# Nanobody substitutions against a DUF4160 domain-containing protein

The target was a DUF4160 domain-containing protein from Bacteroidota.

Target sequence: MPTILIINGYRFYFYSADKNEPAHVHVEKGNGDAKIWLEPIIKPKYFNNYKAKEKKEIVEIVSKNYQLLIDKWYEFFRK

Starting nanobody (VHH), numbered sequentially along the chain: QVQLVESGGGVVQAGGSLRLSCAASGSVNSINTMAWYRQAPGNVRRLVAAIFIKDGDENYEDSVRGRFTISRDNAENTVSLQMNSLKPEDTAIYYCNVMLYYDEDYAYERSWGQGTQVTVSS

Computed backbone of the complex, before any changes:
């Protein structure tokens, strides 16, 4: 499960139990975790143990790094 | 809905300069990021430069860093790309792009312009 980014203590990494899932990134920091879809739009699937400020911060980091994340997704899950 | 109107593409000799411009209209208050992408023949569309509205941070593809400058005018909702020291490898269709942020959903959507051709001859 490769770590792609660590920003502001948030670890962004890839994990997928189902190879048919759309591109997404997992996030963890402290007791919190999240799953953020990258396609067709950037949209949270879930947040656990994050407050509104943290949720906004997480998706902002994803939006700023979108092209890196999407490129690394297809590289890692090379089909 | 956001509408994007691009201008400034054309043909230029290597070493020359061009300035691209993109005006956004419509639901512009949702715009969080303005960017330029490019697509060369046979390749995927790739990020060239982006500017983030909240903090003004700029991001550049490595091959254009130091040669291209992205800028915006908040009053006009316009993003520009100043392209200096152009190379034949910069030949592509250049697309204006915005990311729209929806705070209630923590979601981002993308909107695209029609594209403008830039051709750099040797």
């Amino acid at each position: 499960m490769p770590t792609i980014l660590i920003i502001n203590g948030y670890r962004f990494y890839f994990y997928s139990a189902d190879k048919n899932e759309p591109a997404h990134v997992h996030v963890e920091k402290g007791n919190g975790d999240a799953k953020i879809w990258l396609e067709p739009i950037i949209k949270p699937k879930y947040f656990n143990n994050y407050k509104a400020k943290e949720k906004k911060e997480i998706v902002e980091i994803v939006s700023k790094n979108y092209q890196l994340l999407i490129d690394k997704w297809y590289e890692f899950f090379r089909k | 809905q956001v509408q994007l109107v691009e201008s400034g593409g054309g043909v230029v000799q290597a070493g020359g300069s061009l300035r691209l411009s993109c005006a956004a209209s419509g639901s512009v208050n949702s715009i969080n990021t303005m960017a330029w992408y490019r697509q060369a023949p046979g390749n995927v569309r790739r990020l060239v430069a982006a500017i983030f509205i909240k903090d003004g941070d700029e991001n550049y593809e490595d091959s254009v860093r130091g040669r291209f400058t992205i800028s915006r005018d908040n009053a006009e909702n316009t993003v520009s790309l100043q392209m200096n020291s152009l190379k034949p490898e910069d030949t592509a269709i250049y697309y204006c792009n915005v990311m729209l942020y929806y705070d209630e959903d923590y979601a981002y959507e993308r909107s695209w312009g029609q594209g403008t051709q830039v051709t750099v001859s040797s």

All structures and binding effects described here were computed, and none were measured.

## CDR3 positions 108 and 110, and Phe52 in CDR2

The first trial, R110Y in CDR3, was predicted to destabilize the complex severely. The binder's Arg110 had hydrogen-bonded to and packed against Tyr66 on a target helix. The variant could not be placed reliably on the target, so the tyrosine's own contacts were unknown, and the starting sequence remained the working design.

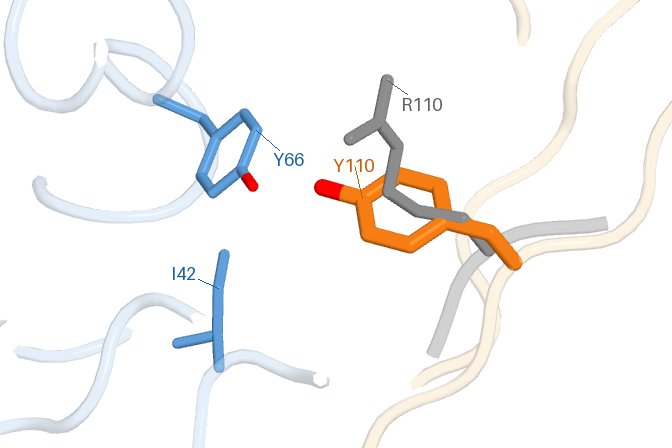
R110Y near target Ile42 and Tyr66, with the variant overlaid on the earlier pose and the old side chain in gray, the new one in orange and target residues in blue. Here and below, any dashes link polar atoms that lie close in one sampled model; a bond that most other predictions lack is treated as absent in the text.

F52Y in CDR2 left predicted binding essentially unchanged and was not kept. Both rings rested against target Lys64, which suggests that the added hydroxyl offered little. Elsewhere, the binder's Tyr108 gained contact with target Glu60, while its Lys54 and Asp57 lost their salt bridges and Met99 left target Ile42.

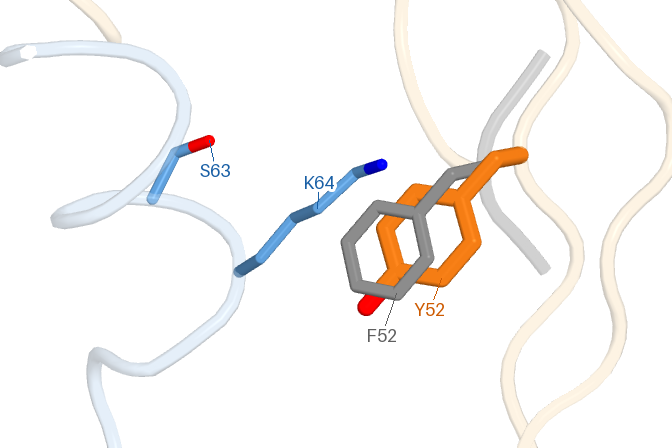
F52Y beside target Ser63 and Lys64.

Combining Y101L, Y108F, E109V and R110Y in CDR3 gave a far poorer predicted binder. The original residues had covered target Lys56, Val59, Ser63, Ile41, Ile42 and Tyr66, but the variant had no dependable pose to compare. Because R110Y had caused a large predicted loss alone, the trial said little about the other substitutions.

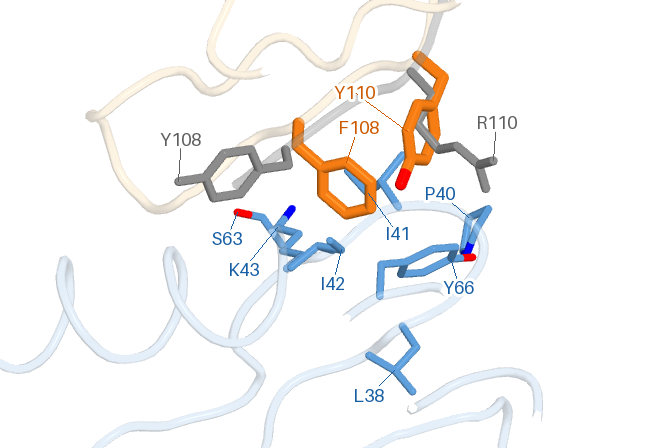
Y108F and R110Y overlaid on the earlier pose, near target residues including Ile41, Ile42, Ser63 and Tyr66.

Y108W was predicted to weaken binding. The binder's Tyr108 had formed a backbone-to-backbone hydrogen bond with Ile42 on a target strand and packed against Ile42, Val59 and Ser63. With tryptophan the pose shifted, and the residue instead made a backbone hydrogen bond to target Asp18 and lay against Asn20, Glu21, Pro22 and Trp37. The binder's Asp55 and Asp57 also lost their salt bridges to target Lys64. The indole may have been too bulky for the original site.

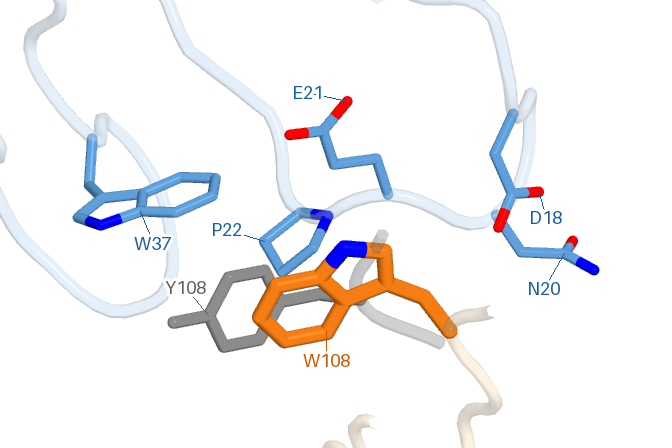
Y108W with target Asp18, Asn20, Glu21, Pro22 and Trp37, with the old binder overlaid on the new pose.

Y108I was predicted to stabilize the complex and entered the working design. Isoleucine preserved the backbone bond to target Ile42 and the packing against Ile42, Val59 and Ser63. A compact, branched side chain probably suited this largely aliphatic site better than a ring. The binder's Asn32 also gained a hydrogen bond to target Ser63, although its Asp103 lost a salt bridge to target Lys56, and Met99 and Tyr106 each gave up some packing.

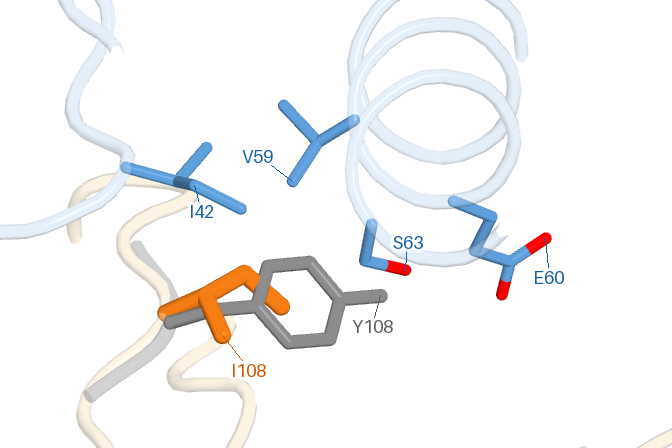
Y108I among target Ile42, Val59, Glu60 and Ser63.

R110F produced a large predicted gain and was carried forward. By this stage the binder's Arg110 only packed against target Tyr66, with no hydrogen bond. Phenylalanine reached both Tyr66 and Ile42, and the binder's Ala107 regained contact with target Lys43. A nonpolar ring plausibly covered this hydrophobic patch better than a charged chain. The contrast with R110Y suggested that a hydroxyl was unwelcome here, although that trial had used a different background.

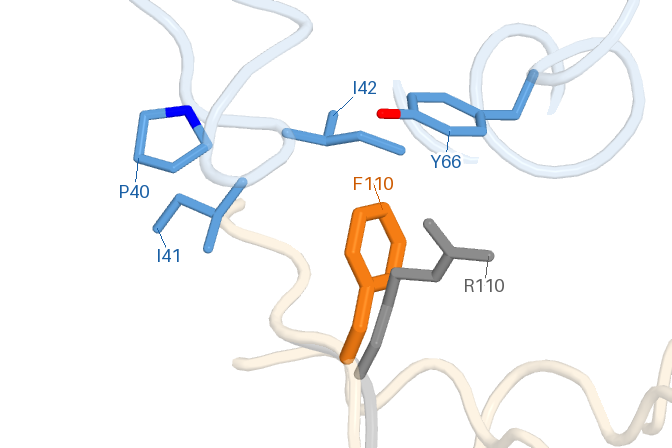
R110F beside target Pro40, Ile41, Ile42 and Tyr66.

## Around target Ser63 and Tyr66

M99R in CDR3 resulted in a predicted loss. Methionine had packed against target Ser63 and Tyr66, whereas arginine only hydrogen-bonded to the Ser63 backbone, and the binder's Asn32 lost its own bond to that serine. The new polar contact apparently did not make up for the lost packing, so Met99 stayed.

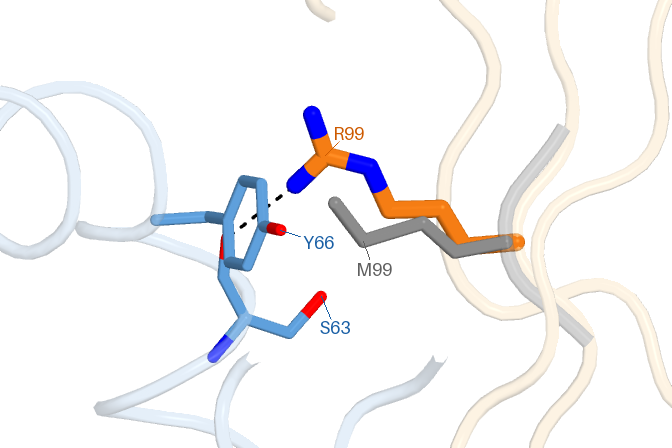
M99R next to target Ser63 and Tyr66.

F110W was predicted to weaken binding sharply. Tryptophan still touched target Ile42 and Tyr66 and added Ser63. However, the binder's Asn32 lost its hydrogen bond, and its framework residues Arg46 and Leu47 lost their salt bridge to target Asp71 and packing on target Gln67, respectively. The larger ring may have pushed the binder away from this helix, at a cost that outweighed the extra local contact.

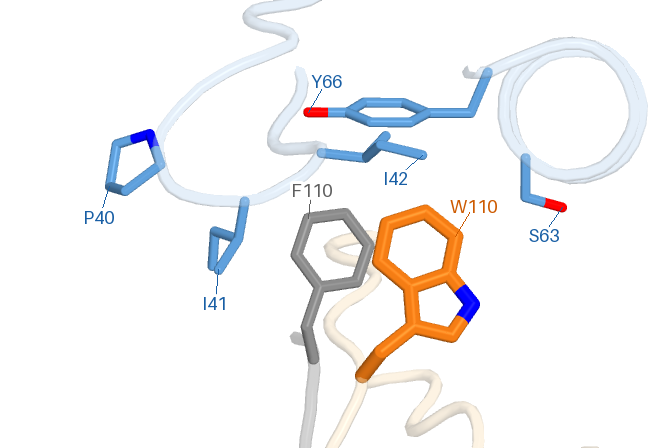
F110W with target Pro40, Ile41, Ile42, Ser63 and Tyr66.

With N32H in CDR1, the variant was a poorer predicted binder. Histidine lay against target Glu60 and did not reproduce the asparagine's hydrogen bond to target Ser63. The small amide was probably better shaped to reach the serine, and it was retained.

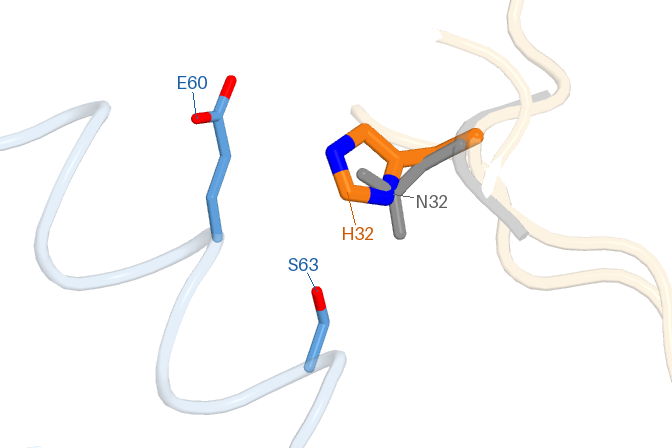
N32H near target Glu60 and Ser63.

## CDR2 and the surrounding loops

N59H in CDR2 brought a large predicted loss. The asparagine had only grazed target Lys64, and the histidine made no lasting contact. As with F110W, the binder's Asn32, Arg46 and Leu47 lost their hold on the target helix. The contacts at position 59 did not explain why so much changed elsewhere.

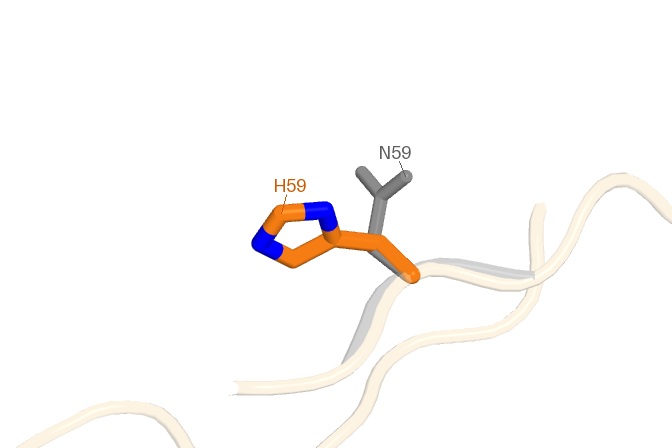
N59H, with the old binder overlaid on the new pose and no target residue near enough to draw.

Together, N29S, K54R, Y102F and A107V were predicted to strengthen binding, and all four joined the working design. Binder positions 29 in CDR1 and 102 in CDR3 had no steady target contact before or after. In CDR2, Arg54 kept the lysine's salt bridge to target Glu60 but came close to the like-charged target Lys64. In CDR3, Val107 packed against target Lys43 as alanine had, possibly with more nonpolar surface. No single substitution could be credited.

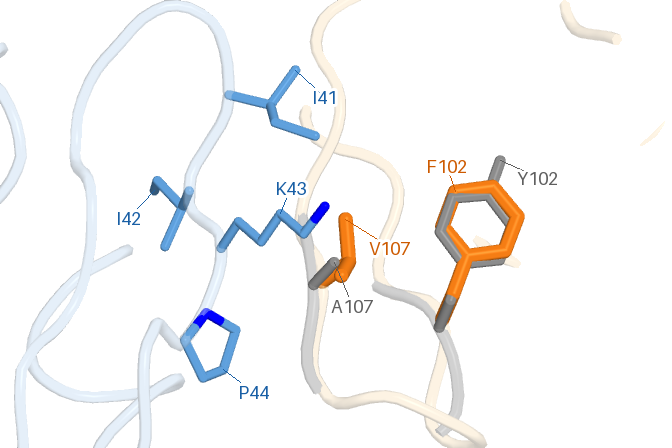
A107V and Y102F, with target Ile41, Ile42, Lys43 and Pro44.

A trial of N32D, D55L, Y101F and I108Y was predicted to destabilize the complex greatly. The pose shifted, and binder positions 32, 55 and 101 no longer engaged target Ser63, Lys64, and Lys56 and Val59, respectively. Tyr108 gave up the isoleucine's contacts with target Ile42 and Val59 for hydrogen bonds to Trp37, Lys43 and Pro44. The reversal of Y108I may have contributed, but its share could not be separated from the rest.

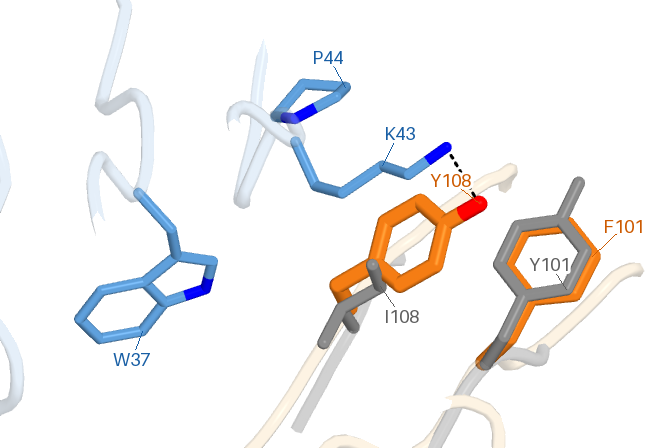
I108Y and Y101F with target Trp37, Lys43 and Pro44, with the old binder overlaid on the new pose.

E58K in CDR2 made no appreciable difference to predicted binding and was not adopted. Neither side chain held a contact with the target, which probably explains why a charge reversal was tolerated.

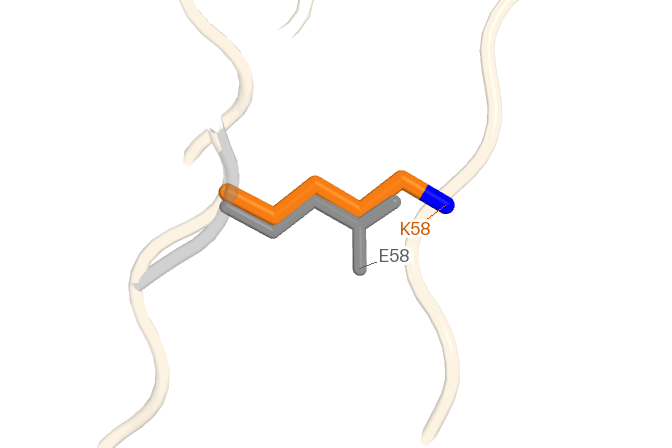
E58K, with no target residue close enough to show.

D55E in CDR2 gave a much poorer predicted binder. Glutamate kept the aspartate's salt bridge to target Lys64. However, the binder's Arg46 lost its salt bridge to target Asp71, and its Arg54 now lay near target Lys56 rather than Lys64. The longer side chain may have preserved its ion pair only by displacing the binder, so matching the charge was not enough.

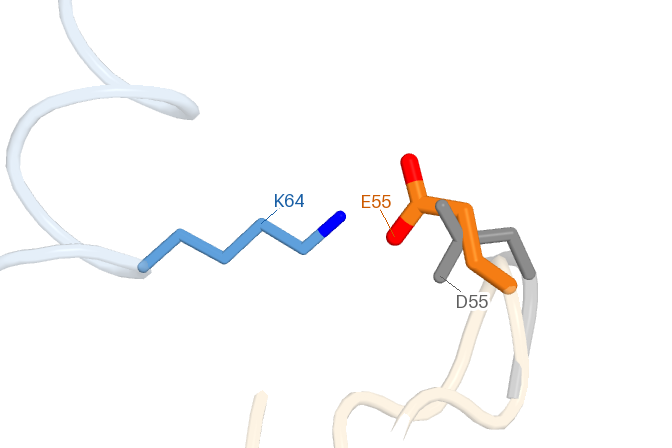
D55E beside target Lys64.

Predicted binding was about the same after D103E in CDR3, and Asp103 stayed. Since Y108I the aspartate had lacked its salt bridge and now only brushed target Lys56. The longer glutamate formed no steady contact, so little was lost or gained.

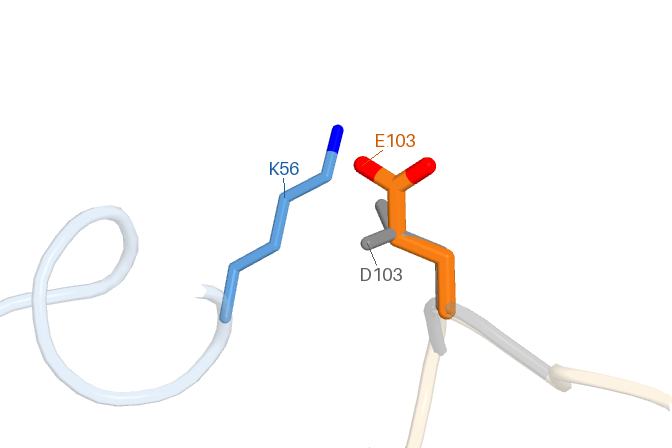
D103E near target Lys56.

D55S was predicted to weaken binding, though less than D55E. Serine replaced the salt bridge to target Lys64 with a hydrogen bond, and the binder's Arg54 again lay near target Lys56. Taken together, the two trials suggested that position 55 needed both the charge and the short reach of aspartate.

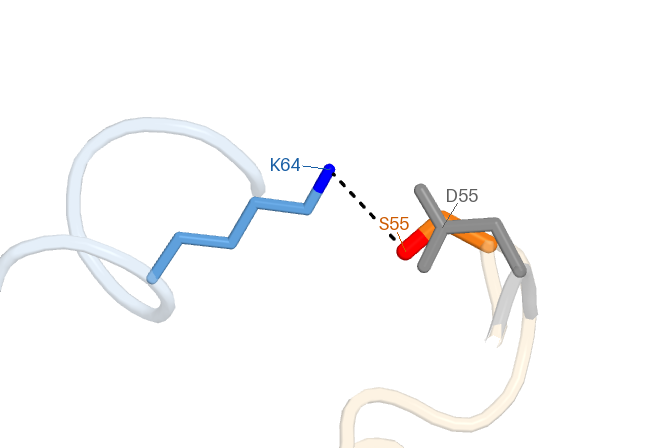
D55S beside target Lys64.

T33A in CDR1 was neutral for predicted binding and was not retained. Neither residue engaged the target steadily. The binder's Phe52 and Asp57 picked up packing against target Ser63 and Lys64, respectively, without evident benefit.

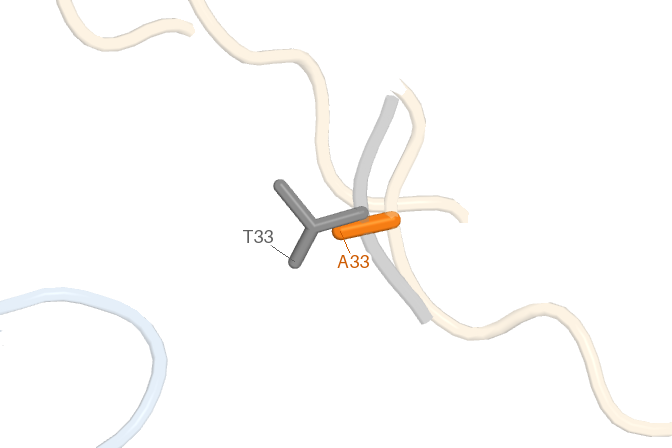
T33A, with no target residue within drawing range.

The combination of F52S, Y101A, Y106G and I108V led to a large predicted loss, and no reliable pose emerged. The binder's Phe52 had rested on target Lys64, Tyr101 on Lys56 and Val59, Tyr106 on Pro44, Phe47, Lys55 and Lys56, and Ile108 on Ile42 and Val59. Shrinking them all probably removed too much packing surface, although the individual costs were unresolved.

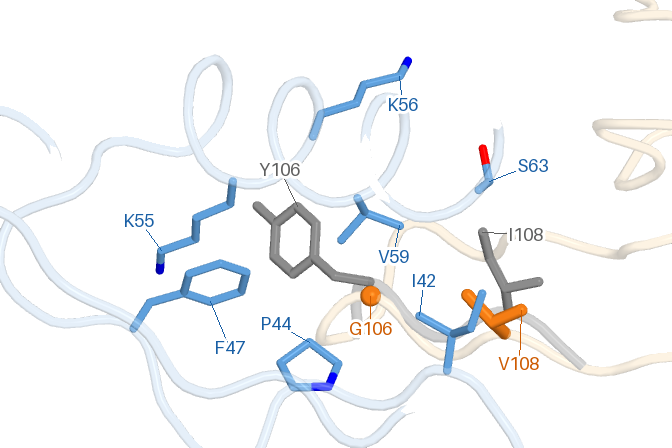
Y106G and I108V overlaid on the earlier pose, near target residues including Ile42, Pro44, Phe47, Lys56 and Val59.

I53T in CDR2 had no notable effect on predicted binding, and the working design was unchanged. Neither side chain made a steady target contact, consistent with tolerance of a more polar residue.

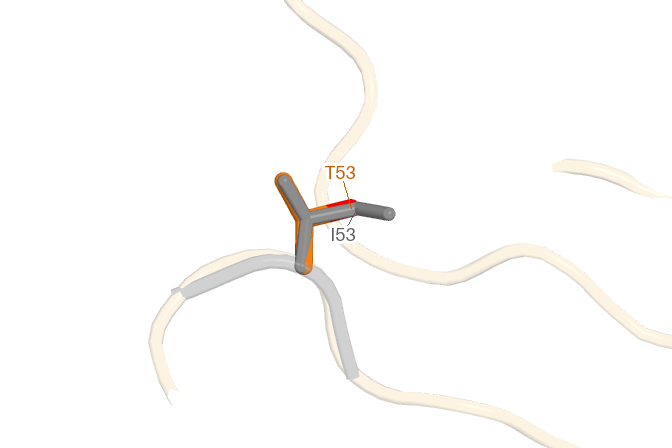
I53T, with no target residue near enough to display.

## The interface as a whole

The best design carried N29S, K54R, Y102F, A107V, Y108I and R110F. It was a far better predicted binder than the starting nanobody, and its interface was modelled with confidence.

Final sequence: QVQLVESGGGVVQAGGSLRLSCAASGSVSSINTMAWYRQAPGNVRRLVAAIFIRDGDENYEDSVRGRFTISRDNAENTVSLQMNSLKPEDTAIYYCNVMLYFDEDYVIEFSWGQGTQVTVSS

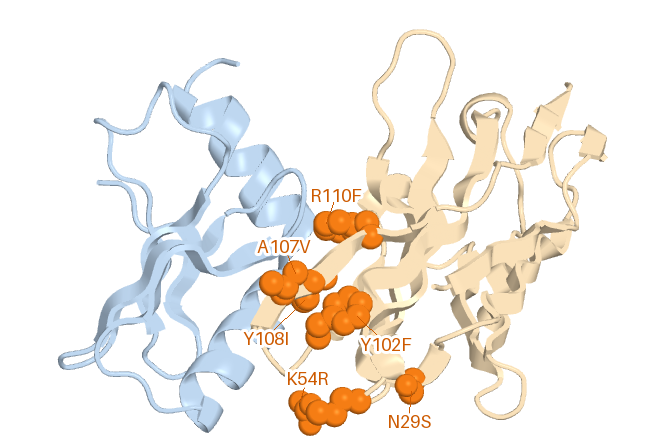
The whole final complex, with the target in pale blue, the binder in pale orange and side chains that differ from the start as orange spheres.

The predictions favored a hydrophobic CDR3 fitted closely between the target's Ile42 strand and the helical surface bearing Val59, Ser63 and Tyr66. Binder position 108 did best with isoleucine, alongside a backbone hydrogen bond to target Ile42. Position 110 did best with phenylalanine against target Ile41, Ile42 and Tyr66, and position 99 preferred methionine to arginine. The binder's Tyr101 and Tyr106 extended the packing toward target Lys56 and Phe47, though neither was tested alone.

Around this core, the predictions favored short polar side chains: Asn32 to meet target Ser63 and Asp55 to pair with target Lys64. The best design also paired its Asp57 with target Lys64, Arg54 with target Glu60 and framework Arg46 with target Asp71. Every trial that recorded a loss of the Arg46 salt bridge showed a large predicted loss.

The predictions argued against tryptophan at binder position 108, tyrosine or tryptophan at 110, histidine at 32 or 59, a longer or uncharged residue at 55, and shrinking several packing residues at once. Positions 33, 53, 58 and 103 tolerated the substitutions tried but offered no predicted gain.